# Interface changes in a minibinder against an OmpH family protein

The target was an OmpH family outer membrane protein from Spirochaetota.

Target sequence: MKKITAALIFLVSAAFFAGAEQLTRVGVIDLSAIVSSYFKESQAWREVDDMSQQFEAEKQSILNEIDQLEYRKIDARNRGNDNEALRLDNEIFNRKNYLQEFTRIKSSQISKKKDSLLESPTFLAELLTEIQYIAETKGFSLILRSKDPDLLWWNQEVDVTNDVLKRLREKSGKR

Starting binder sequence: SPLEEIFEALLLFVRYLDENEDDGDARFYFIFDPERGTITLVFIFRDPDGNRFVFVFTIDPDGVSAFFVRLN

Backbone model:
């Protein structure tokens, strides 16, 4: 950690002094796409992705069950079967409570697994280094997220997401 | 250490974006000032309770400094 920290500070500082006086361009980056694409090959990422997919599938299954129960309740009331409508109402209540608790528990589990992905300070240091390199070589003085709602339009040439990701992959794959 | 704080802020910001992709309040700025030899990183996002946070980090030849502000 301390050696990586000192190296990052030095590399960033040296590149800044070498940077030209180009304060004229604004770039955009999708940080979430970089993080997810970089970690796609890891076991921890596959576990998070599997957990997320299972969570969404089960959530949708429970929602569909609730919808079917609601239709059956309406049908029971239309036929005057109040006892069946009450039974279905209780079942809907129980399924909704289960969905709420399932969502809470699974969201917490997925969040904890995502935290374990970022125990790699080498990635974060390399990410900042590569963003700085692209800013220096392409003359950006400001980079903001590409999904910023204040951005109405940008030229693809100022989107540095793939440039940064390519450089990250080159360093991790060839070392 | 300030560098560990940058990593934590980036972690929190990316996690926030993943959980809240349609949130119009999240902001990220990477500001490069070659005359002073500085990078400034700004992360703006909300926690689950709705509190808005601003993390500002400055990286220069002398080190890393951090500034944290809670907004409403």
């Amino acid at each position: 950690m301390k050696k990586i920290t000192a190296a990052l500070i030095f590399l960033v500082s040296a590149a800044f002094f070498a940077g030209a006086e180009q304060l004229t361009r604004v770039g955009v980056i999708d940080l979430s796409a970089i993080v997810s694409s970089y970690f796609k090959e890891s076991q921890a990422w596959r576990e998070v992705d599997d957990m997320s997919q299972q969570f969404e599938a089960e959530k949708q299954s429970i929602l569909n069950e609730i919808d079917q129960l609601e239709y059956r309740k309406i049908d029971a009331r239309n036929r005057g079967n109040d006892n069946e409508a009450l039974r279905l109402d209780n079942e809907i209540f129980n399924r909704k409570n289960y969905l709420q608790e399932f969502t809470r528990i699974k969201s917490s589990q997925i969040s904890k697994k995502k935290d374990s992905l970022l125990e790699s300070p080498t990635f974060l240091a390399e990410l900042l280094t590569e963003i700085q390199y692209i800013a220096e070589t392409k003359g950006f003085s400001l980079i903001l997220r590409s999904k910023d709602p204040d951005l109405l339009w940008w030229n693809q040439e100022v989107d540095v997401t793939n440039d940064v990701l390519k450089r990250l992959r080159e360093k991790s794959g060839k070392r | 250490s300030p560098l560990e704080e940058i990593f934590e802020a980036l972690l929190l910001f990316v996690r926030y974006l993943d959980e809240n992709e349609d949130d119009g309040d999240a902001r990220f700025y990477f500001i490069f000032d070659p005359e002073r030899g500085t990078i400034t990183l700004v992360f703006i996002f909300r926690d689950p309770d709705g509190n808005r946070f601003v993390f500002v980090f400055t990286i220069d030849p002398d080190g890393v400094s951090a500034f944290f502000v809670r907004l409403n």

All structures were computed rather than measured, so every effect on binding is a prediction.

## The helix face, loop and first strand

Applied to the starting binder, Asp18Thr/Phe28Asn was predicted to be detrimental to binding. Asp18 in the binder's helix had formed a salt bridge with target Lys114, and Phe28 in its first strand had rested against target Ile29 and Leu31. The variant could not be placed reliably. A small polar amide probably suited that hydrophobic patch poorly, although the two changes were not separated.

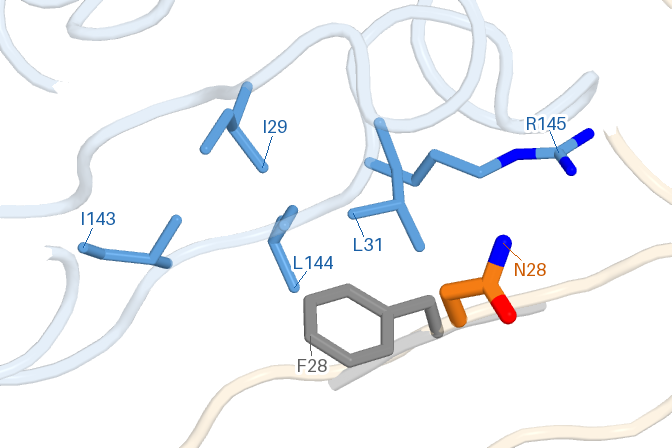
Phe28Asn near target Ile29, Leu31 and Arg145, with the old side chain gray, the new one orange and target residues blue. Here and below, any dashes link polar atoms that lie close in one sampled model; some don't hold up in repeat predictions, and the text doesn't count them.

For Phe13Trp/Val14Gln, the computed consequence was a loss in complex formation. The original helix residues had contacted target Leu31 and Val35, respectively. No dependable arrangement emerged for the variant, but the larger indole may have crowded the leucine, or glutamine may have been too polar for the valine.

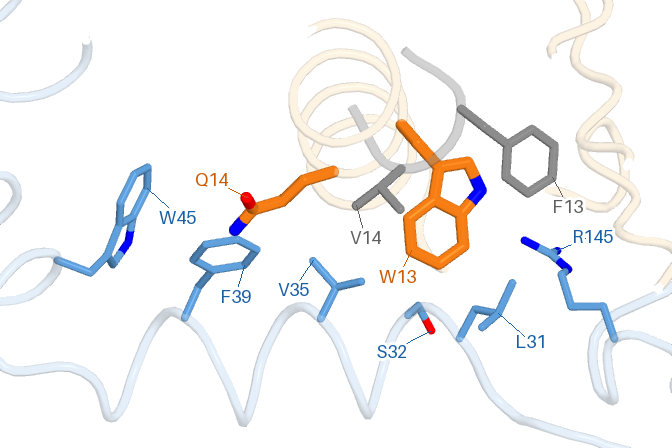
Phe13Trp/Val14Gln with target Leu31, Val35, Phe39 and Trp45.

With Glu21Leu/Arg27Lys, binding was expected to decrease relative to the starting design. Binder loop residue Glu21 had only grazed target Arg145 and Lys147, whereas strand residue Arg27 had formed salt bridges with target Asp148 and Asp150. The new contacts were uncertain. Lysine kept the charge but may have spanned two carboxylates less readily than arginine's broad guanidinium group.

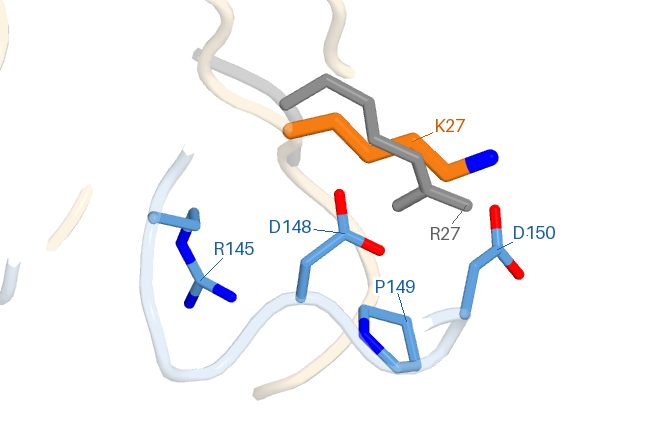
Arg27Lys laid onto the earlier pose, beside target Asp148, Pro149 and Asp150.

Modeling estimated that Ala26Asp/Phe30Trp diminished binding. Ala26 in the binder's loop had made little contact, but strand residue Phe30 had lain against target Ile131 and Gln132 and hydrogen-bonded, backbone to backbone, with target Ile143. The complex became poorly defined, possibly because tryptophan fitted this site less well or the loop did not tolerate aspartate.

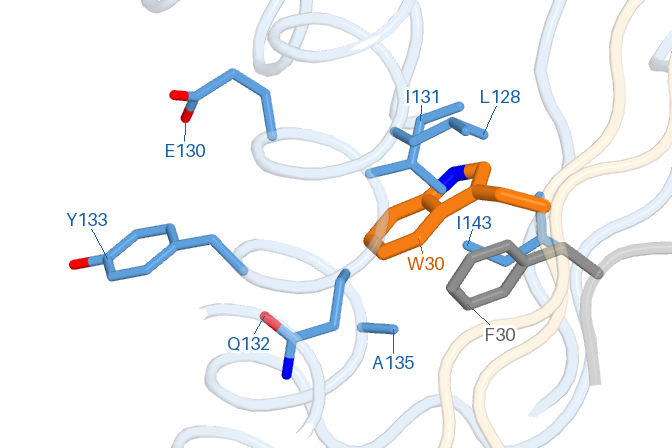
Phe30Trp superimposed on the earlier pose, among target Ile131, Gln132 and Ile143.

Versus the starting design, Phe28Val/Phe30Pro was predicted to bind worse. It removed the rings facing target Ile29, Leu31 and Ile131 and left no trustworthy binding mode. Proline lacks an amide hydrogen and fits poorly in strands, so it may also have disturbed the backbone pairing with target Ile143.

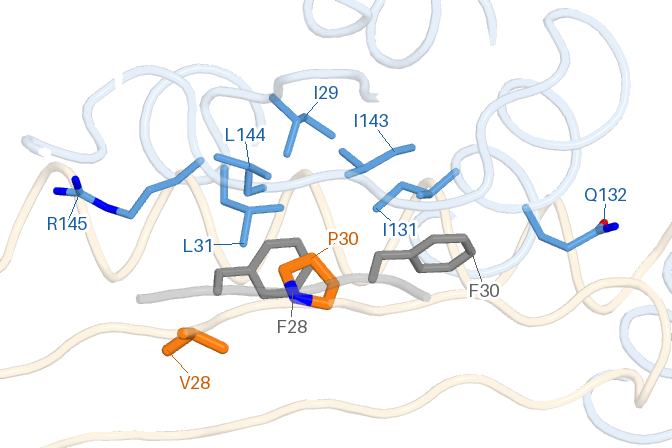
Phe28Val/Phe30Pro laid onto the earlier pose, with target Ile29, Leu31, Ile131 and Ile143.

## The early helix and neighboring strands

Glu4Ala/Ile6Glu was predicted to be unfavorable for binding. Near the start of the binder's helix, Glu4 had made no consistent contact and Ile6 had only brushed target Leu128. These sparse contacts did not explain the loss, and the variant's placement was unresolved.

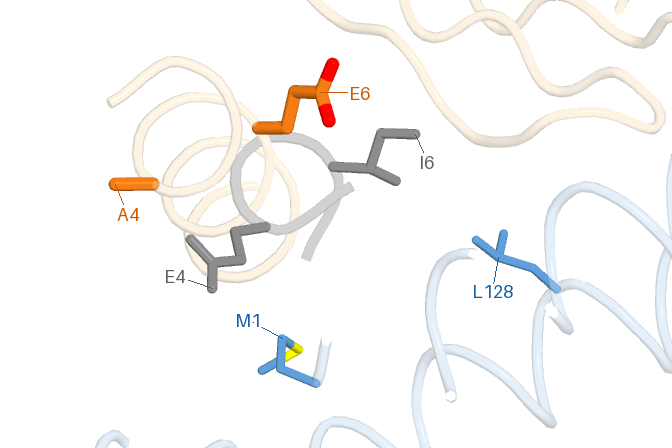
Glu4Ala/Ile6Glu overlaid on the earlier pose, with target Met1 and Leu128.

The modeled consequence of Leu10Gln/Ile31Tyr was weaker association. Binder Leu10, in the helix, had met target Leu124, while Ile31, in the first strand, had met target Leu142. Added polarity or bulk could have spoiled these aliphatic pairings, though no reliable structure showed how.

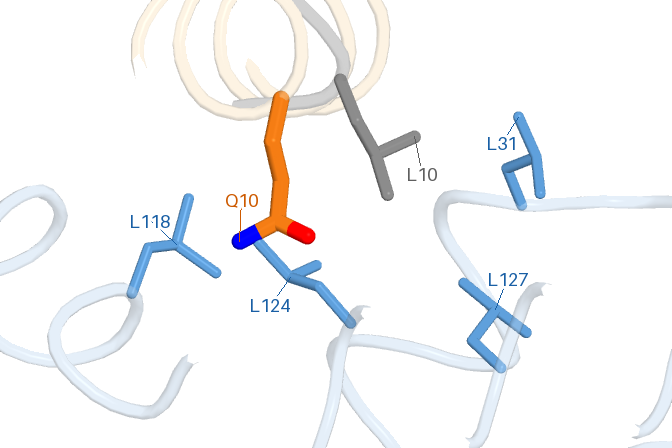
Leu10Gln laid onto the earlier pose, near target Leu118, Leu124 and Leu127.

Once Leu3Met/Tyr29Phe was introduced, binding was expected to fall. Binder helix residue Leu3 had no regular target partner, and strand residue Tyr29 had lain across target Leu142 and Leu144. Phenylalanine preserved the ring, yet the variant's position became uncertain. The missing hydroxyl may have mattered, but an effect of methionine could not be excluded.

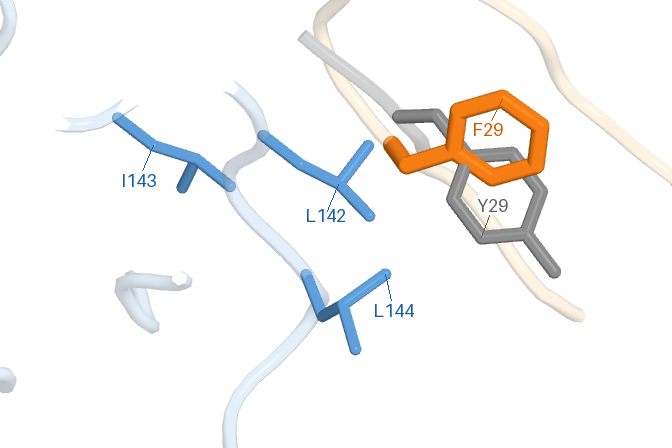
Tyr29Phe beside target Leu142, Ile143 and Leu144.

Leu10Ala/Gly37Lys was estimated to reduce binding. Gly37, in the binder's second strand, had not engaged the target consistently, and no credible complex was obtained for the variant. As with glutamine, alanine at position 10 plausibly offered too little hydrophobic surface to target Leu124.

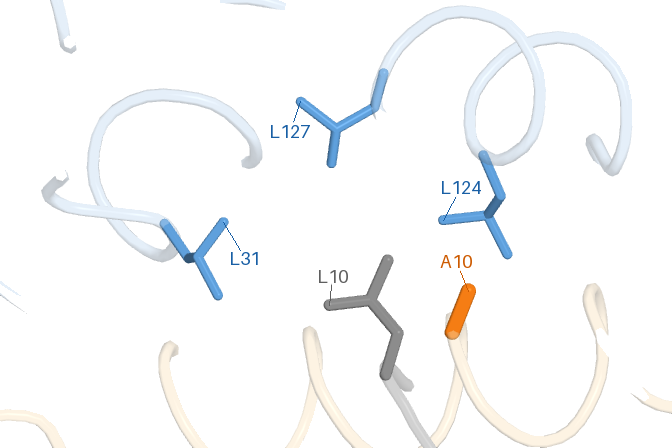
Leu10Ala superimposed on the earlier pose, with target Leu31, Leu124 and Leu127.

Compared with the starting design, Leu10Phe/Phe32Leu was predicted to bind better, and it became the best design so far. Binder Phe10 kept the contact with target Leu124 and also reached target Phe123 and Leu127. In the first strand, Leu32 gave up the ring's packing against target Glu136 but retained the backbone hydrogen bond to target Ser141. Broader hydrophobic coverage at position 10 was a plausible cause, although neither change was tested alone.

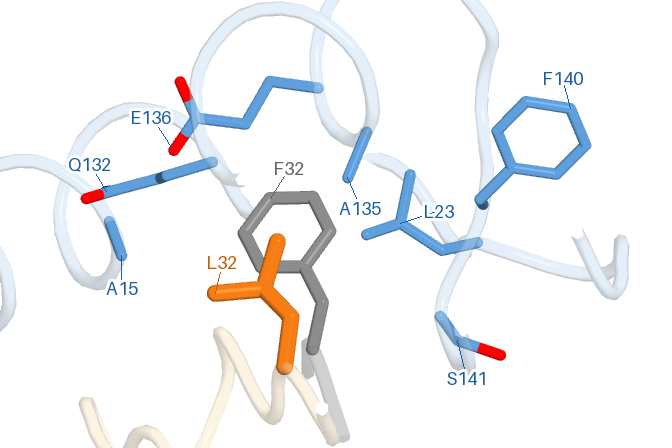
Phe32Leu with target Leu23, Ala135, Glu136 and Ser141.

## The sheet and the interface margins

Applied to this new design, Leu41Phe/Asp60Ile was predicted to be strongly detrimental. Leu41, in the binder's second strand, had contacted target Leu128, while Asp60, in the third, had scarcely reached target Val12. The variant had no well-defined placement. The larger ring may have crowded the interface or the binder's own core.

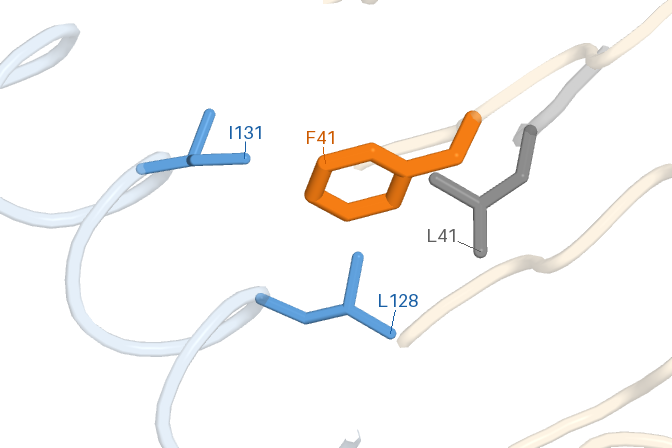
Leu41Phe beside target Leu128 and Ile131.

Phe30Gln/Ile39Phe brought a large computed loss in complex formation. Binder Phe30 had nestled among target Leu128, Ile131 and Gln132, whereas second-strand Ile39 had made only glancing contacts. The new geometry was unreliable, but another setback involving position 30 suggested that this mostly nonpolar site favored phenylalanine's size and shape.

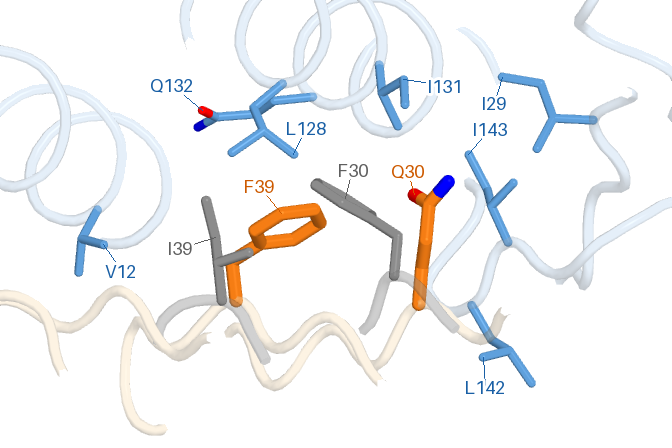
Phe30Gln/Ile39Phe laid onto the earlier pose, with target Leu128, Ile131, Gln132 and Ile143.

With Glu4Trp/Ala26Asp, binding was expected to drop far below that of the best design so far. Binder Glu4 had lacked a lasting contact, and Ala26 had only skimmed target Arg145 and Pro149, so the contacts offered little explanation. Neither variant carrying Asp26 could be positioned with confidence, hinting that the loop accommodated it poorly.

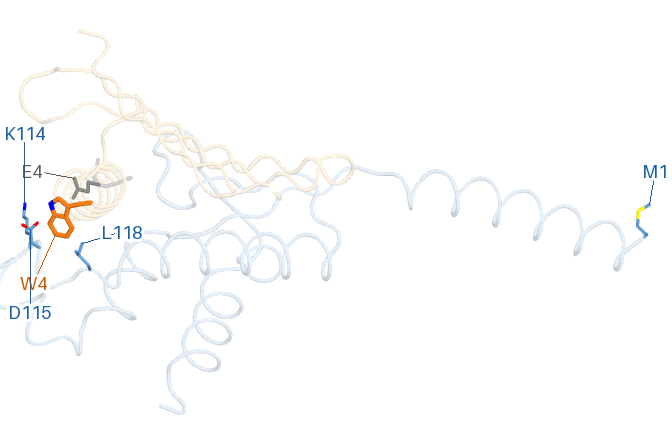
Glu4Trp with target Met1, Lys114, Asp115 and Leu118.

## The middle and end of the helix and the adjoining strand

Modeling estimated that Arg15Leu/Phe28Asp greatly diminished binding. In the best design so far, helix residue Arg15 no longer held its original salt bridge to target Asp115. Binder Phe28, however, had contacted target Ile29, Leu31 and Arg145 and paired with the arginine's backbone. The variant's contacts were indeterminate, but burying a carboxylate against aliphatic side chains was probably costly despite the nearby positive charge.

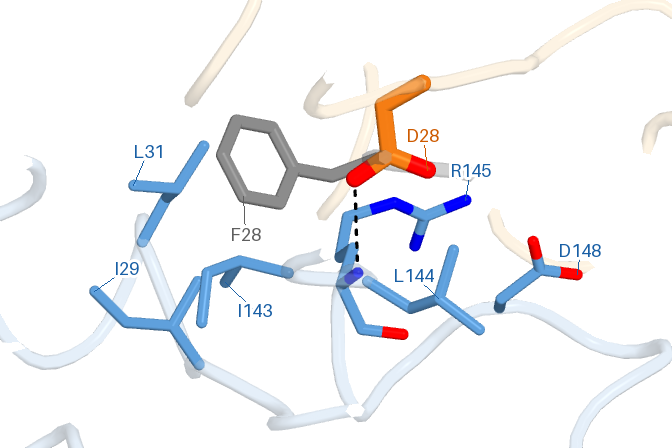
Phe28Asp among target Ile29, Leu31, Arg145 and Asp148.

Versus the best design so far, Leu11Phe/Phe28Met was predicted to bind far worse. Binder helix residue Leu11 had no persistent target contact at this stage, and the variant yielded no convincing complex. Because methionine is hydrophobic, the result suggested that the patch at target Ile29 and Leu31 also preferred a flat, rigid ring, although Phe11 may have contributed.

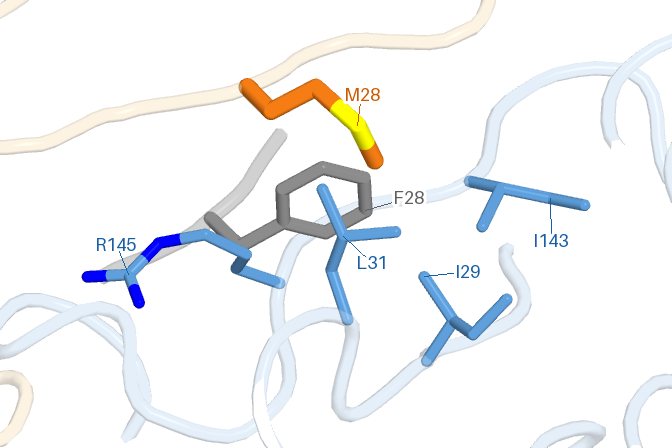
Phe28Met near target Ile29, Leu31, Ile143 and Arg145.

Leu11Glu/Asp18Met was predicted to be highly beneficial for binding, and both changes were carried forward. Neither helix position had engaged the target steadily in the preceding best design. Glu11 now lay against target Leu118, Glu119 and Leu124 and hydrogen-bonded to the Glu119 backbone, while Met18 reached target Val35, Phe39 and Leu118. Flexible, nonpolar methionine probably suited that cluster better than aspartate, and glutamate offered both a short aliphatic stem and a polar tip.

The binder also shifted. Its Phe7, Phe10 and Leu17 gained contacts with target Ala125, Leu128 and Leu31, respectively, while its Ile6, Phe7 and Phe10 lost those with target Leu124, Leu118 and Phe123. The gain could not be assigned to either change alone.

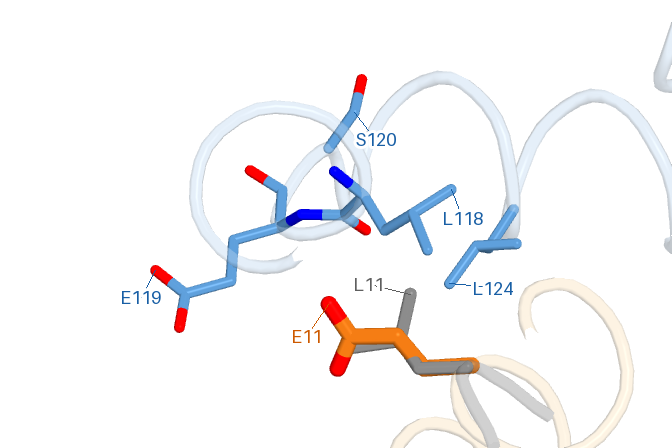
Leu11Glu with target Leu118, Glu119, Ser120 and Leu124, the old binder laid onto the new pose.

For Phe13Val/Val14Pro, the computed consequence was a large loss of binding. Binder Phe13 had only lightly touched target Leu31 and Arg145, while Val14 had sat against target Val35. No dependable pose was found. Proline within a helix interrupts backbone hydrogen bonding and may have distorted the face presenting Phe10 and Met18.

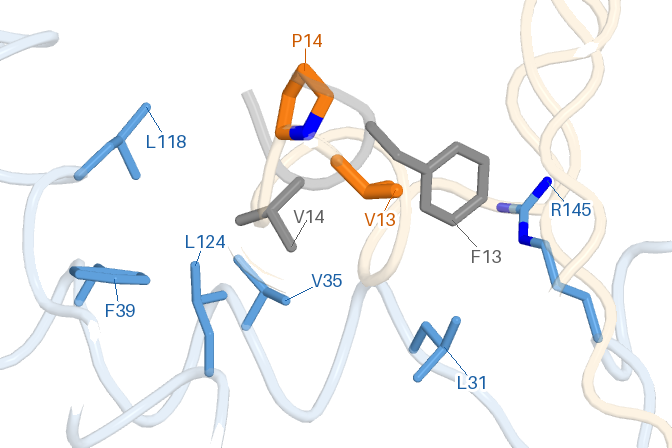
Phe13Val/Val14Pro overlaid on the earlier pose, with target Leu31, Val35 and Arg145.

Once Glu19Lys/Glu21Pro was introduced, binding was expected to increase relative to the best design so far, and the pair was kept. Neither glutamate had held a steady target contact. Lys19, late in the helix, contacted target Ser111 and formed a salt bridge with target Asp115, while the backbone of loop residue Pro21 hydrogen-bonded to target Arg145 and Lys147. Charge reversal plausibly complemented the aspartate, and proline may have steadied the loop, though their effects were not isolated.

Elsewhere, binder Val14 gained contact with target Leu124, and binder Met18 reached target Leu117 and used its backbone to hydrogen-bond with target Lys114. Binder Glu11 lost contact with target Leu118.

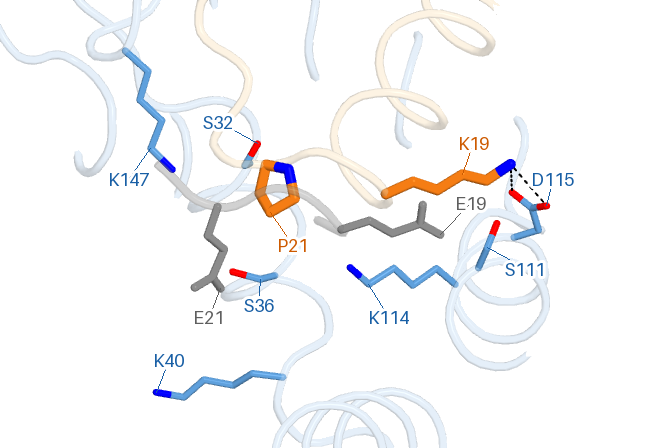
Glu19Lys/Glu21Pro with target Ser111, Lys114, Asp115 and Lys147.

## The whole interface

The best design overall carried Leu10Phe/Leu11Glu/Asp18Met/Glu19Lys/Glu21Pro/Phe32Leu. It was predicted to bind far better than the starting design, with a confidently modeled interface.

Final binder sequence: SPLEEIFEAFELFVRYLMKNPDDGDARFYFILDPERGTITLVFIFRDPDGNRFVFVFTIDPDGVSAFFVRLN

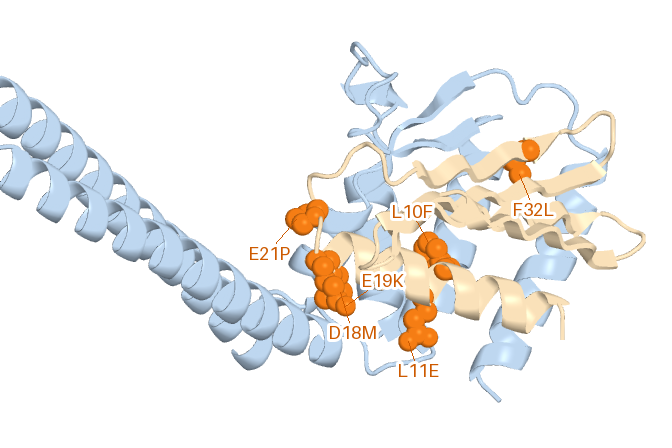
The final complex, with the target pale blue, the binder pale orange and side chains that differ from the start as orange spheres.

The predictions favored a binder helix with a broad hydrophobic face. Aromatic Phe7 and Phe10 covered the target stretch from Leu124 to Leu128, while nonpolar Val14, Leu17 and Met18 together engaged target Leu31, Val35, Trp45 and Leu118. Alongside it, the first strand paired with target Ile143 and Ser141 through the backbones of Phe30 and Leu32. Phenylalanine was favored at binder positions 28 and 30, around target Ile29, Leu31 and Ile131, as was tyrosine at 29, which covered target Leu142 and Leu144 and hydrogen-bonded to target Asp148.

Around this core, the predictions favored complementary charges: binder Lys19 opposite target Asp115, binder Asp22 opposite target Lys147, and binder Arg27 opposite target Asp148 and Asp150. Glutamate at binder position 11 and proline at loop position 21 also accompanied gains.

The predictions argued against replacing the first strand's aromatics at 28 to 30, placing small or polar residues at 10, adding aspartate at 26 or bulk at 41, and putting proline within the helix or paired strand. Because every trial combined two changes, each of these single-position preferences remained an inference.